# Editing a minibinder against a DUF3224 protein

The target was a DUF3224 domain-containing protein from *Burkholderia gladioli*. Its binding site consisted mostly of beta strands, along with several adjoining loops.

Target sequence: MGRHAIEKTYHGGLAGHSLGEMLSAGQPQQAKAGYVAIESFEGTLDGRSGGFALAHLGEMDAGSEFLRIGIVPGSGTGELAGIKGQLQIRREAGRHDYTLTYWMA

Starting binder: VKTVTIRGVTVKLRLLRRRRKSKKEEEEEEEEERRAEELAEMLMRLSFPEFLRALRNLNGSFEEGMAAWIFFNI

Predicted complex (target, then binder):
Amino acid sequence: MGRHAIEKTYHGGLAGHSLGEMLSAGQPQQAKAGYVAIESFEGTLDGRSGGFALAHLGEMDAGSEFLRIGIVPGSGTGELAGIKGQLQIRREAGRHDYTLTYWMA
Amino acid sequence: VKTVTIRGVTVKLRLLRRRRKSKKEEEEEEEEERRAEELAEMLMRLSFPEFLRALRNLNGSFEEGMAAWIFFNI
Repeated sequence: MGRHAIEKTYHGGLAGHSLGEMLSAGQPQQAKAGYVAIESFEGTLDGRSGGFALAHLGEMDAGSEFLRIGIVPGSGTGELAGIKGQLQIRREAGRHDYTLTYWMA
Repeated sequence: VKTVTIRGVTVKLRLLRRRRKSKKEEEEEEEEERRAEELAEMLMRLSFPEFLRALRNLNGSFEEGMAAWIFFNI
């Protein structure tokens, strides 16, 4: 089982920094692995200042992949209080494209 | 509902251990993370199955392979 600290810097419409922790298991060279993580973001989203947490669940099994990254309910702070949403990561043409879909509840 | 495109994400992973790390152990961990990031970036153009095949053929350690998979995905 692996344990890692995560640091991220986001650029664009979501801009800021996050810190998090990850637990992982499996045999990635055999295409069988999984991870969970929580990261805490602070910065700006579409001009709103504040923070929120993201929770990850990722899995792969012999060519099948599952990835869900969601905003932790109740984790919004500042101008982001009440935020809900999901993060999508798409791998195309040698790039990672990240899209956050969100709303205020 | 709003959608925001994120134009870049810089990711850094650090292995967490129970015991105090020596300077040598810290340097080894940093190098392993660097190698995993470089490997993932070099292989980003591949499909996921092709990426995993390349990992298998590079004789990486378990930790290096896990970190590279994570970099490839996050």

The 74-residue minibinder met the target with two strands, which formed backbone hydrogen bonds to it, and with side chains from three helices. Every structure and effect described here came from a computed prediction of the interface, and none was measured. A script made each design by editing the baseline, meaning the best design up to that point.

## Design 1: Positions 2 and 56

With K to E at position 2 and R to I at position 56, predicted binding was about equal to the baseline's, so neither edit was kept. Binder residue 2 retained its backbone hydrogen bond and contact with target Y102 despite the reversed charge, while residue 56 still only grazed target Q29.

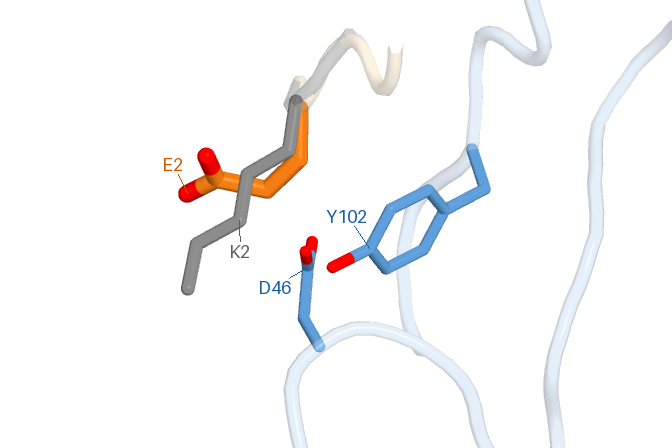
K to E at position 2, with the old side chain in gray, the new one in orange, and target D46 and Y102 in blue. In every panel, a dashed line is a polar contact in that particular model; the discussion ignores those that don't recur across predictions.

## Design 2: Position 1

V to L at position 1 had essentially no effect on modelled binding and was dropped. Valine at the binder's tip lay against target W103. The longer leucine also reached target T101, apparently to little benefit.

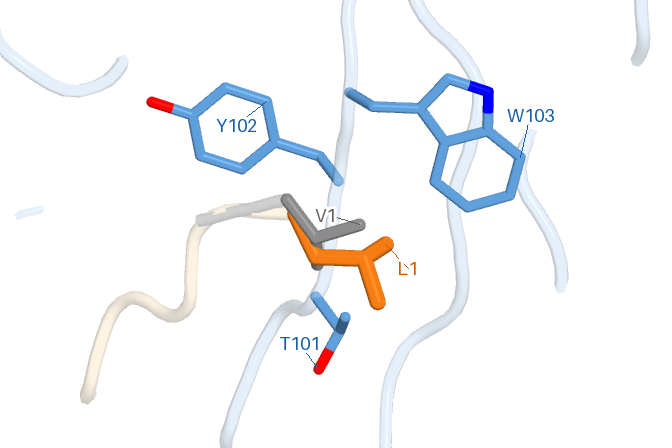
V to L at position 1, beside target T101, Y102 and W103.

## Design 3: Positions 6 and 74

With I to L at position 6 and I to G at position 74, the binder lost predicted affinity, and the baseline stood. Binder I6, in the first strand, had nestled against target Y10, L14 and Y98, and the terminal I74 against target Y35. The edited binder could not be placed reliably, so its contacts cannot show which edit mattered.

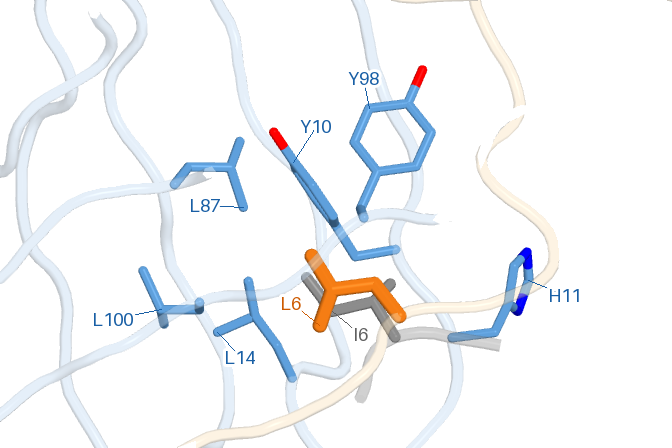
I to L at position 6, among target Y10, L14, Y98 and L100.

## Design 4: Positions 14 and 72

R to A at position 14 and F to H at position 72 gave a weaker predicted binder and were discarded. Binder R14 had paired with target A5, while F72 lay against target R91 and bonded through its backbone to target H96. A shorter side chain or a more polar ring might have weakened the packing, but the new arrangement was too uncertain to tell.

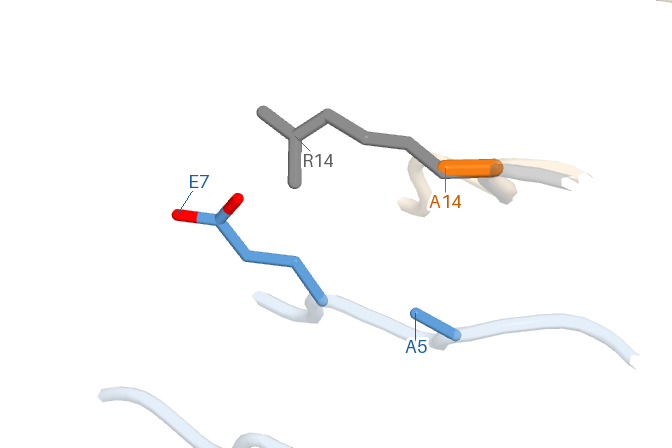
R to A at position 14, near target A5 and E7.

## Design 5: Position 70

After I to V at position 70, the binder was expected to bind about as strongly, and isoleucine stayed. In the third helix, valine preserved the contact with target M22 and added target Y35. Binder L52, meanwhile, lost touch with target M60, so small gains and losses may have balanced.

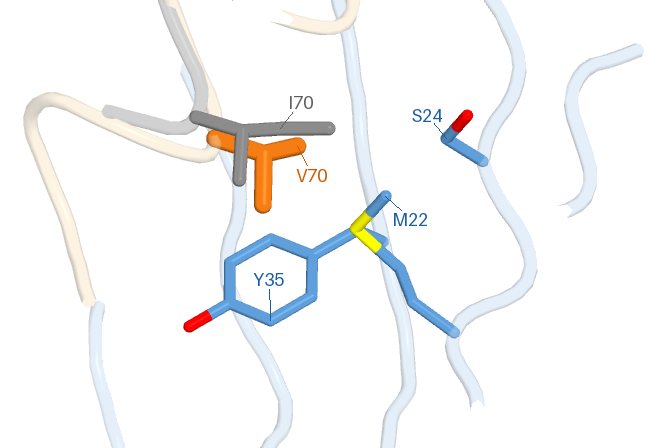
I to V at position 70, with target M22, S24 and Y35.

## Design 6: Position 74

For I to V at position 74, the computed result was near parity, leaving the baseline unchanged. The shorter side chain no longer reached target Y35, but the backbone hydrogen bond to target Y98 survived. Isoleucine's nonpolar contact with that Y35 ring was probably worth little.

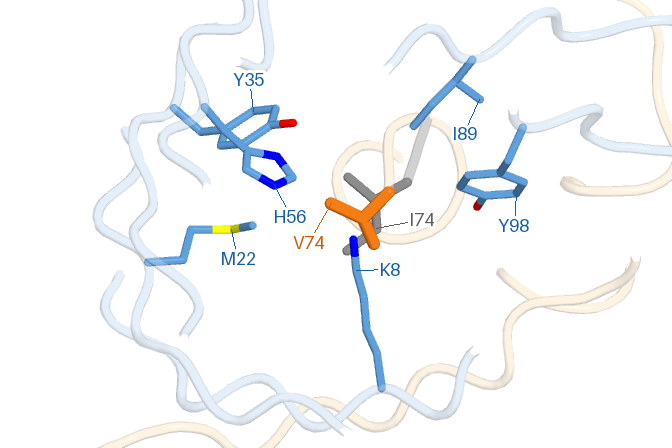
I to V at position 74, among target K8, Y35, H56 and Y98.

## Design 7: Position 9

Set against the baseline, V to P at position 9 made a stronger predicted binder and was carried forward. Both residues touched target K8, Y10 and Y98 from the loop between the binder's strands. Nearby, binder T3 and V4 gained contacts with target T101 and L100, and binder T5 hydrogen bonded to target T99, though backbone bonds to target H11 disappeared. Proline restricts the backbone and may have set the turn in a shape that seated the first strand better.

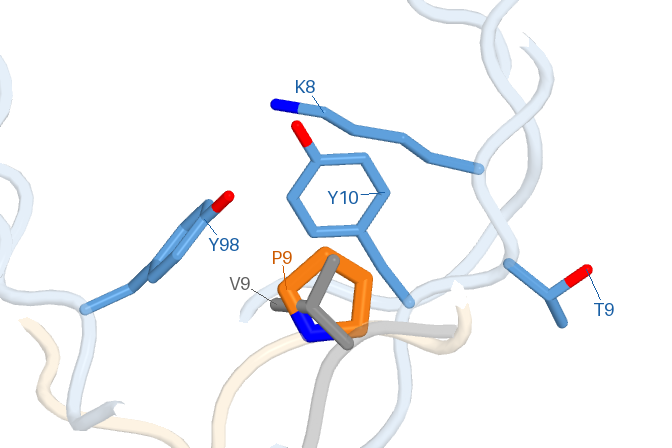
V to P at position 9, beside target K8, T9, Y10 and Y98.

## Design 8: Positions 13 and 17

L to I at position 13 with R to W at position 17 was predicted to be unfavorable, and both were dropped. In the second strand, isoleucine kept leucine's contact with target H4 but lost target I6. The loop tryptophan gained contact with target M1 and a backbone bond to target R3. The lost strand packing may have outweighed these additions, although neither edit was tried alone.

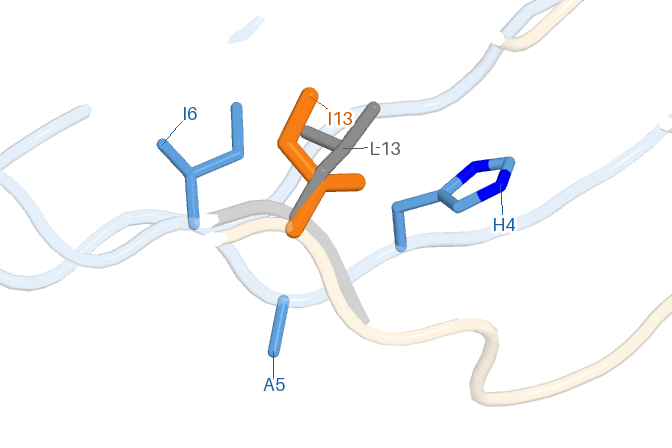
L to I at position 13, alongside target H4, A5 and I6.

## Design 9: Positions 55 and 56

With L to P at position 55 and R to Y at position 56, modelled affinity fell, so the baseline remained. Binder L55 had rested on target P28 and Q29, whereas proline made no consistent contact. Tyrosine took up both partners and hydrogen bonded to the backbone of target P28. Proline lacks the amide hydrogen that helices rely on, so distortion of the second helix is a plausible cause.

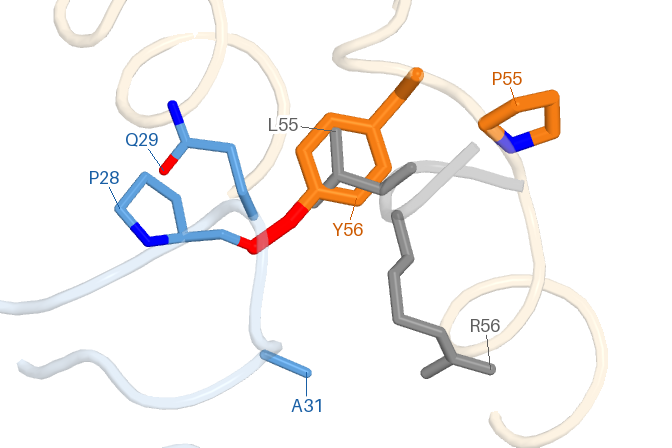
L to P at position 55 and R to Y at position 56 near target P28, Q29 and A31, with the old binder overlaid on the new pose.

## Design 10: Positions 12 and 14

K to Y at position 12 and R to M at position 14 produced a far weaker predicted binder, which was set aside. The original residues had paired through their backbones with target E7 and A5. No dependable placement emerged afterward. Removing positive charge near the acidic target E7 might have hurt, but that remains a guess.

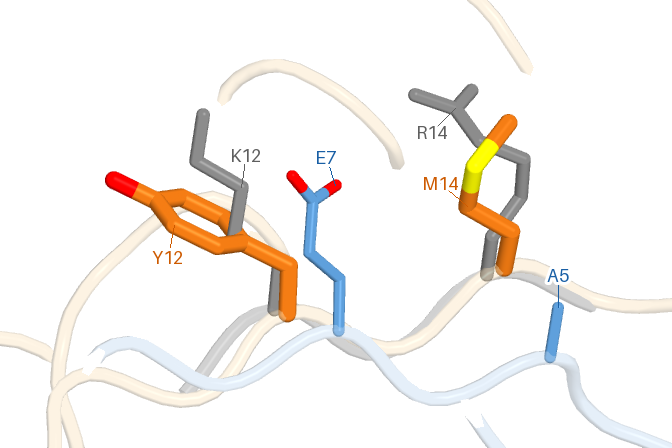
K to Y at position 12 and R to M at position 14, with target A5 and E7.

## Design 11: Positions 4 and 72

Given V to L at position 4 and F to Y at position 72, the binder was expected to bind more strongly, and both edits joined the baseline. Leucine kept its backbone bond to target L100 and contact with target G13, while trading side-chain contacts with target L45 and L100 for L14. Tyrosine preserved phenylalanine's interactions and added a hydrogen bond to target R91, a natural partner for a hydroxyl group. Either edit, or both, could explain the gain.

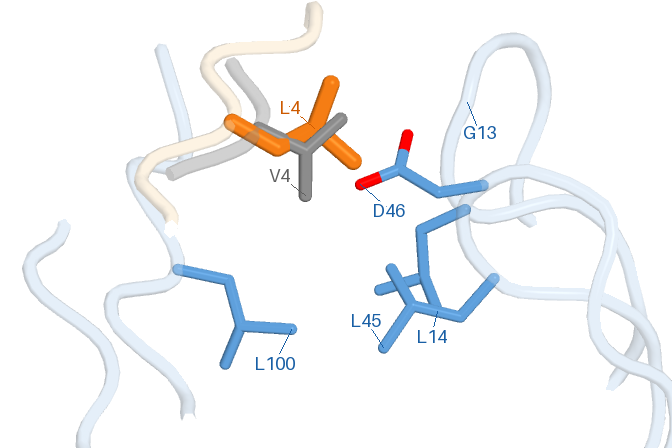
V to L at position 4, among target G13, L14, L45 and L100.

## Design 12: Position 66

For M to S at position 66, the result was a loss in predicted binding, so methionine stayed. From the third helix, it had spread across target S24, A25, P28 and A33. Serine merely brushed target S24 and P28, and was probably too short and polar to cover this patch.

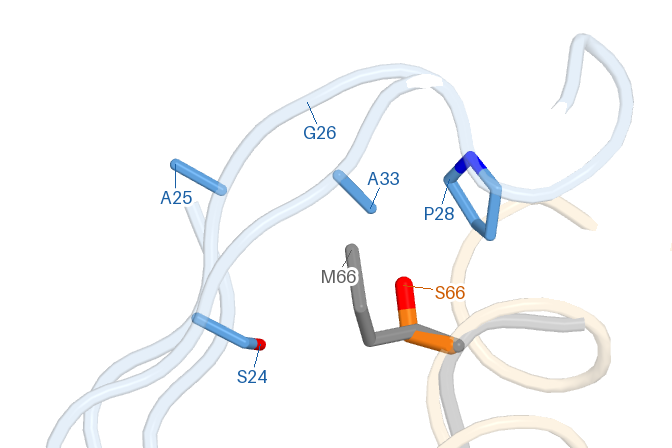
M to S at position 66, facing target S24, A25, P28 and A33.

## Design 13: Positions 13 and 15

Compared with the baseline, L to F at both positions 13 and 15 gave a much weaker modelled binder and was rejected. Residue 13 kept target I6 but lost target H4, which residue 15 still touched. Distant contacts shifted too, including the loss of binder M44 against target G94. The bulky rings may have disturbed the overall fit, though the local contacts hardly explain so large a drop.

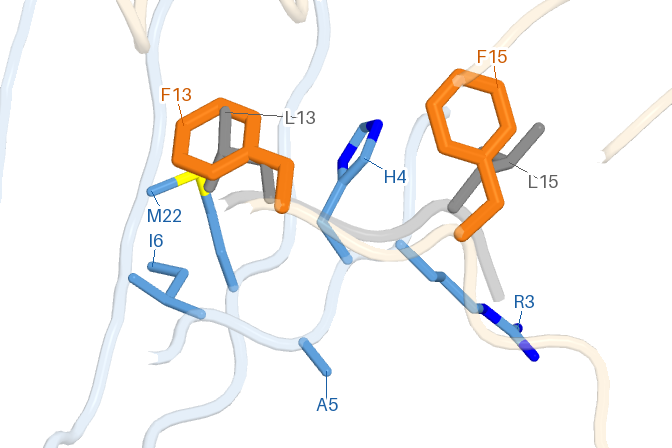
L to F at positions 13 and 15, near target H4, I6 and M22.

## Design 14: Position 73

N to Y at position 73 was computed to be unfavorable and was not kept. Asparagine, at the end of the third helix, had made only glancing contacts. Tyrosine touched and hydrogen bonded to target E65, but binder F48 lost target M60 and E65, and binder L52 lost target A31. The new ring seems to have gained its place at the second helix's expense.

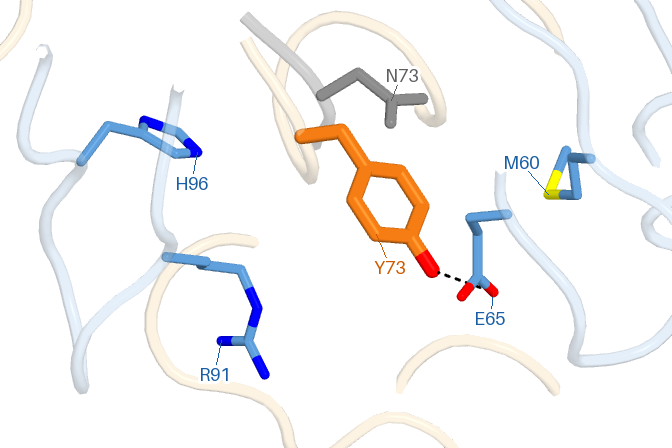
N to Y at position 73, with target M60, E65, R91 and H96.

## Design 15: Position 3

With T to R at position 3, the binder roughly kept its predicted affinity, and the baseline held. Threonine had skimmed target T99, L100 and T101. The longer arginine settled against target T101, but the added contact brought no clear advantage.

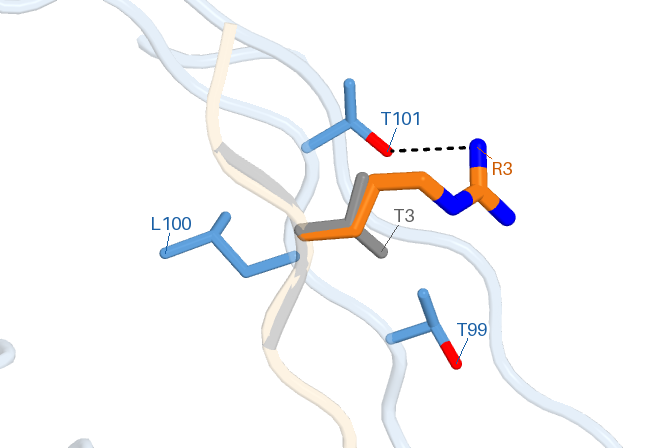
T to R at position 3, beside target T99, L100 and T101.

## Design 16: Position 6

I to T at position 6 yielded a weaker predicted binder and was discarded. Threonine preserved the backbone pairing with target Y98 and added a hydrogen bond to the backbone of target H11. However, it gave up isoleucine's packing against target Y10, L14 and Y98, suggesting that nonpolar contact mattered more here.

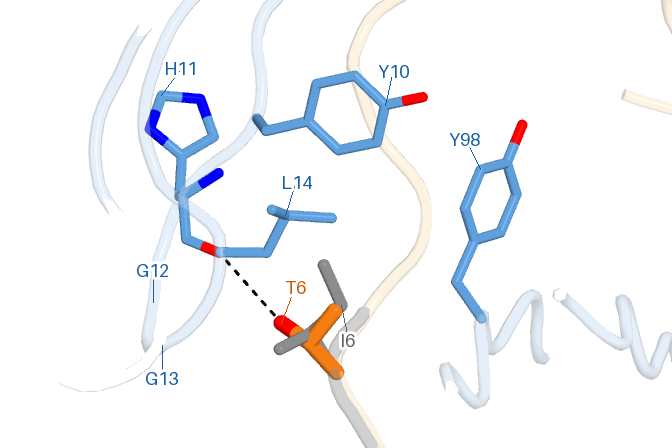
I to T at position 6, among target Y10, H11, L14 and Y98.

## Design 17: Position 3

After T to V at position 3, the binder was expected to bind about as well, so threonine remained. Both similarly shaped residues sat at the fringe of target T99, L100 and T101, where the hydroxyl group apparently contributed little.

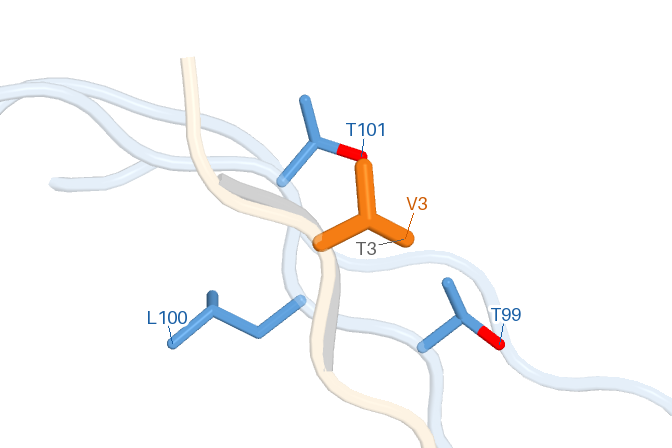
T to V at position 3, next to target T99, L100 and T101.

## Design 18: Positions 52 and 74

For L to V at position 52 with I to E at position 74, the result was a gain in predicted binding, and both edits were kept. Residue 52 touched target A31 before and after. Glutamate gave up isoleucine's contact with target I89 and backbone bond to target H96, but formed a salt bridge with target K8 and hydrogen bonds to target Y35 and H56. Those partners suit a carboxylate and may have offset repulsion from nearby target E39, although the two edits' contributions were not separated.

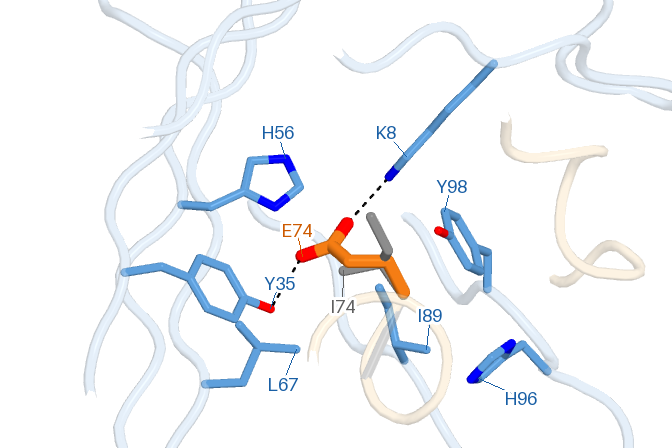
I to E at position 74, among target K8, Y35, H56, I89 and Y98.

## The best design

Design 18 was the best overall, with far stronger predicted binding than the start. It carried V to L at position 4, V to P at position 9, L to V at position 52, F to Y at position 72 and I to E at position 74.

Final binder: VKTLTIRGPTVKLRLLRRRRKSKKEEEEEEEEERRAEELAEMLMRLSFPEFVRALRNLNGSFEEGMAAWIFYNE

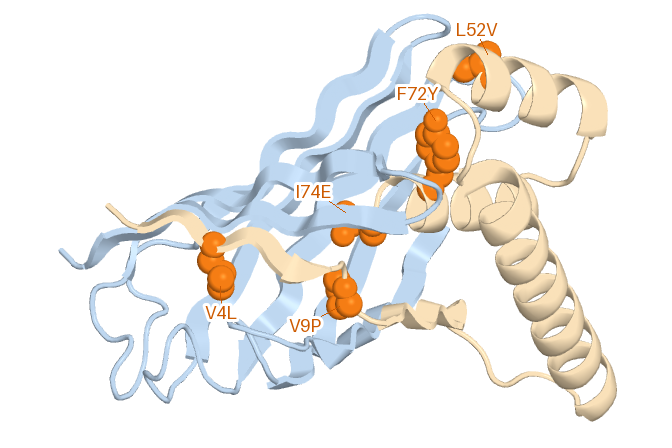
The whole final complex, with the target in pale blue, the binder in pale orange and side chains that differ from the start as orange spheres.

## What this target wants from a binder

The predictions favored two binder strands paired with the target's backbone, with proline at position 9 in the turn between them. Along those strands they favored aliphatic side chains: isoleucine at 6 against target Y10, L14 and Y98, and leucines at 13 and 15 beside target H4. Binder positions 1 to 3 tolerated the edits tried.

On the helices, the preferred models placed binder M66 over target S24 and P28, with binder F48 and W69 around target M60, though these two aromatics were never edited. They also favored tyrosine at 72, by target R91, together with leucine at 4, and glutamate at 74, by target K8, Y35 and H56, together with valine at 52. Each of those preferences was established only as a pair.

The predictions argued against small polar residues at binder positions 6 and 66, a bulky ring at 73, and phenylalanines at both 13 and 15. With less certainty about the individual edits, they also favored keeping binder K12 and R14 and leaving proline out of the second helix.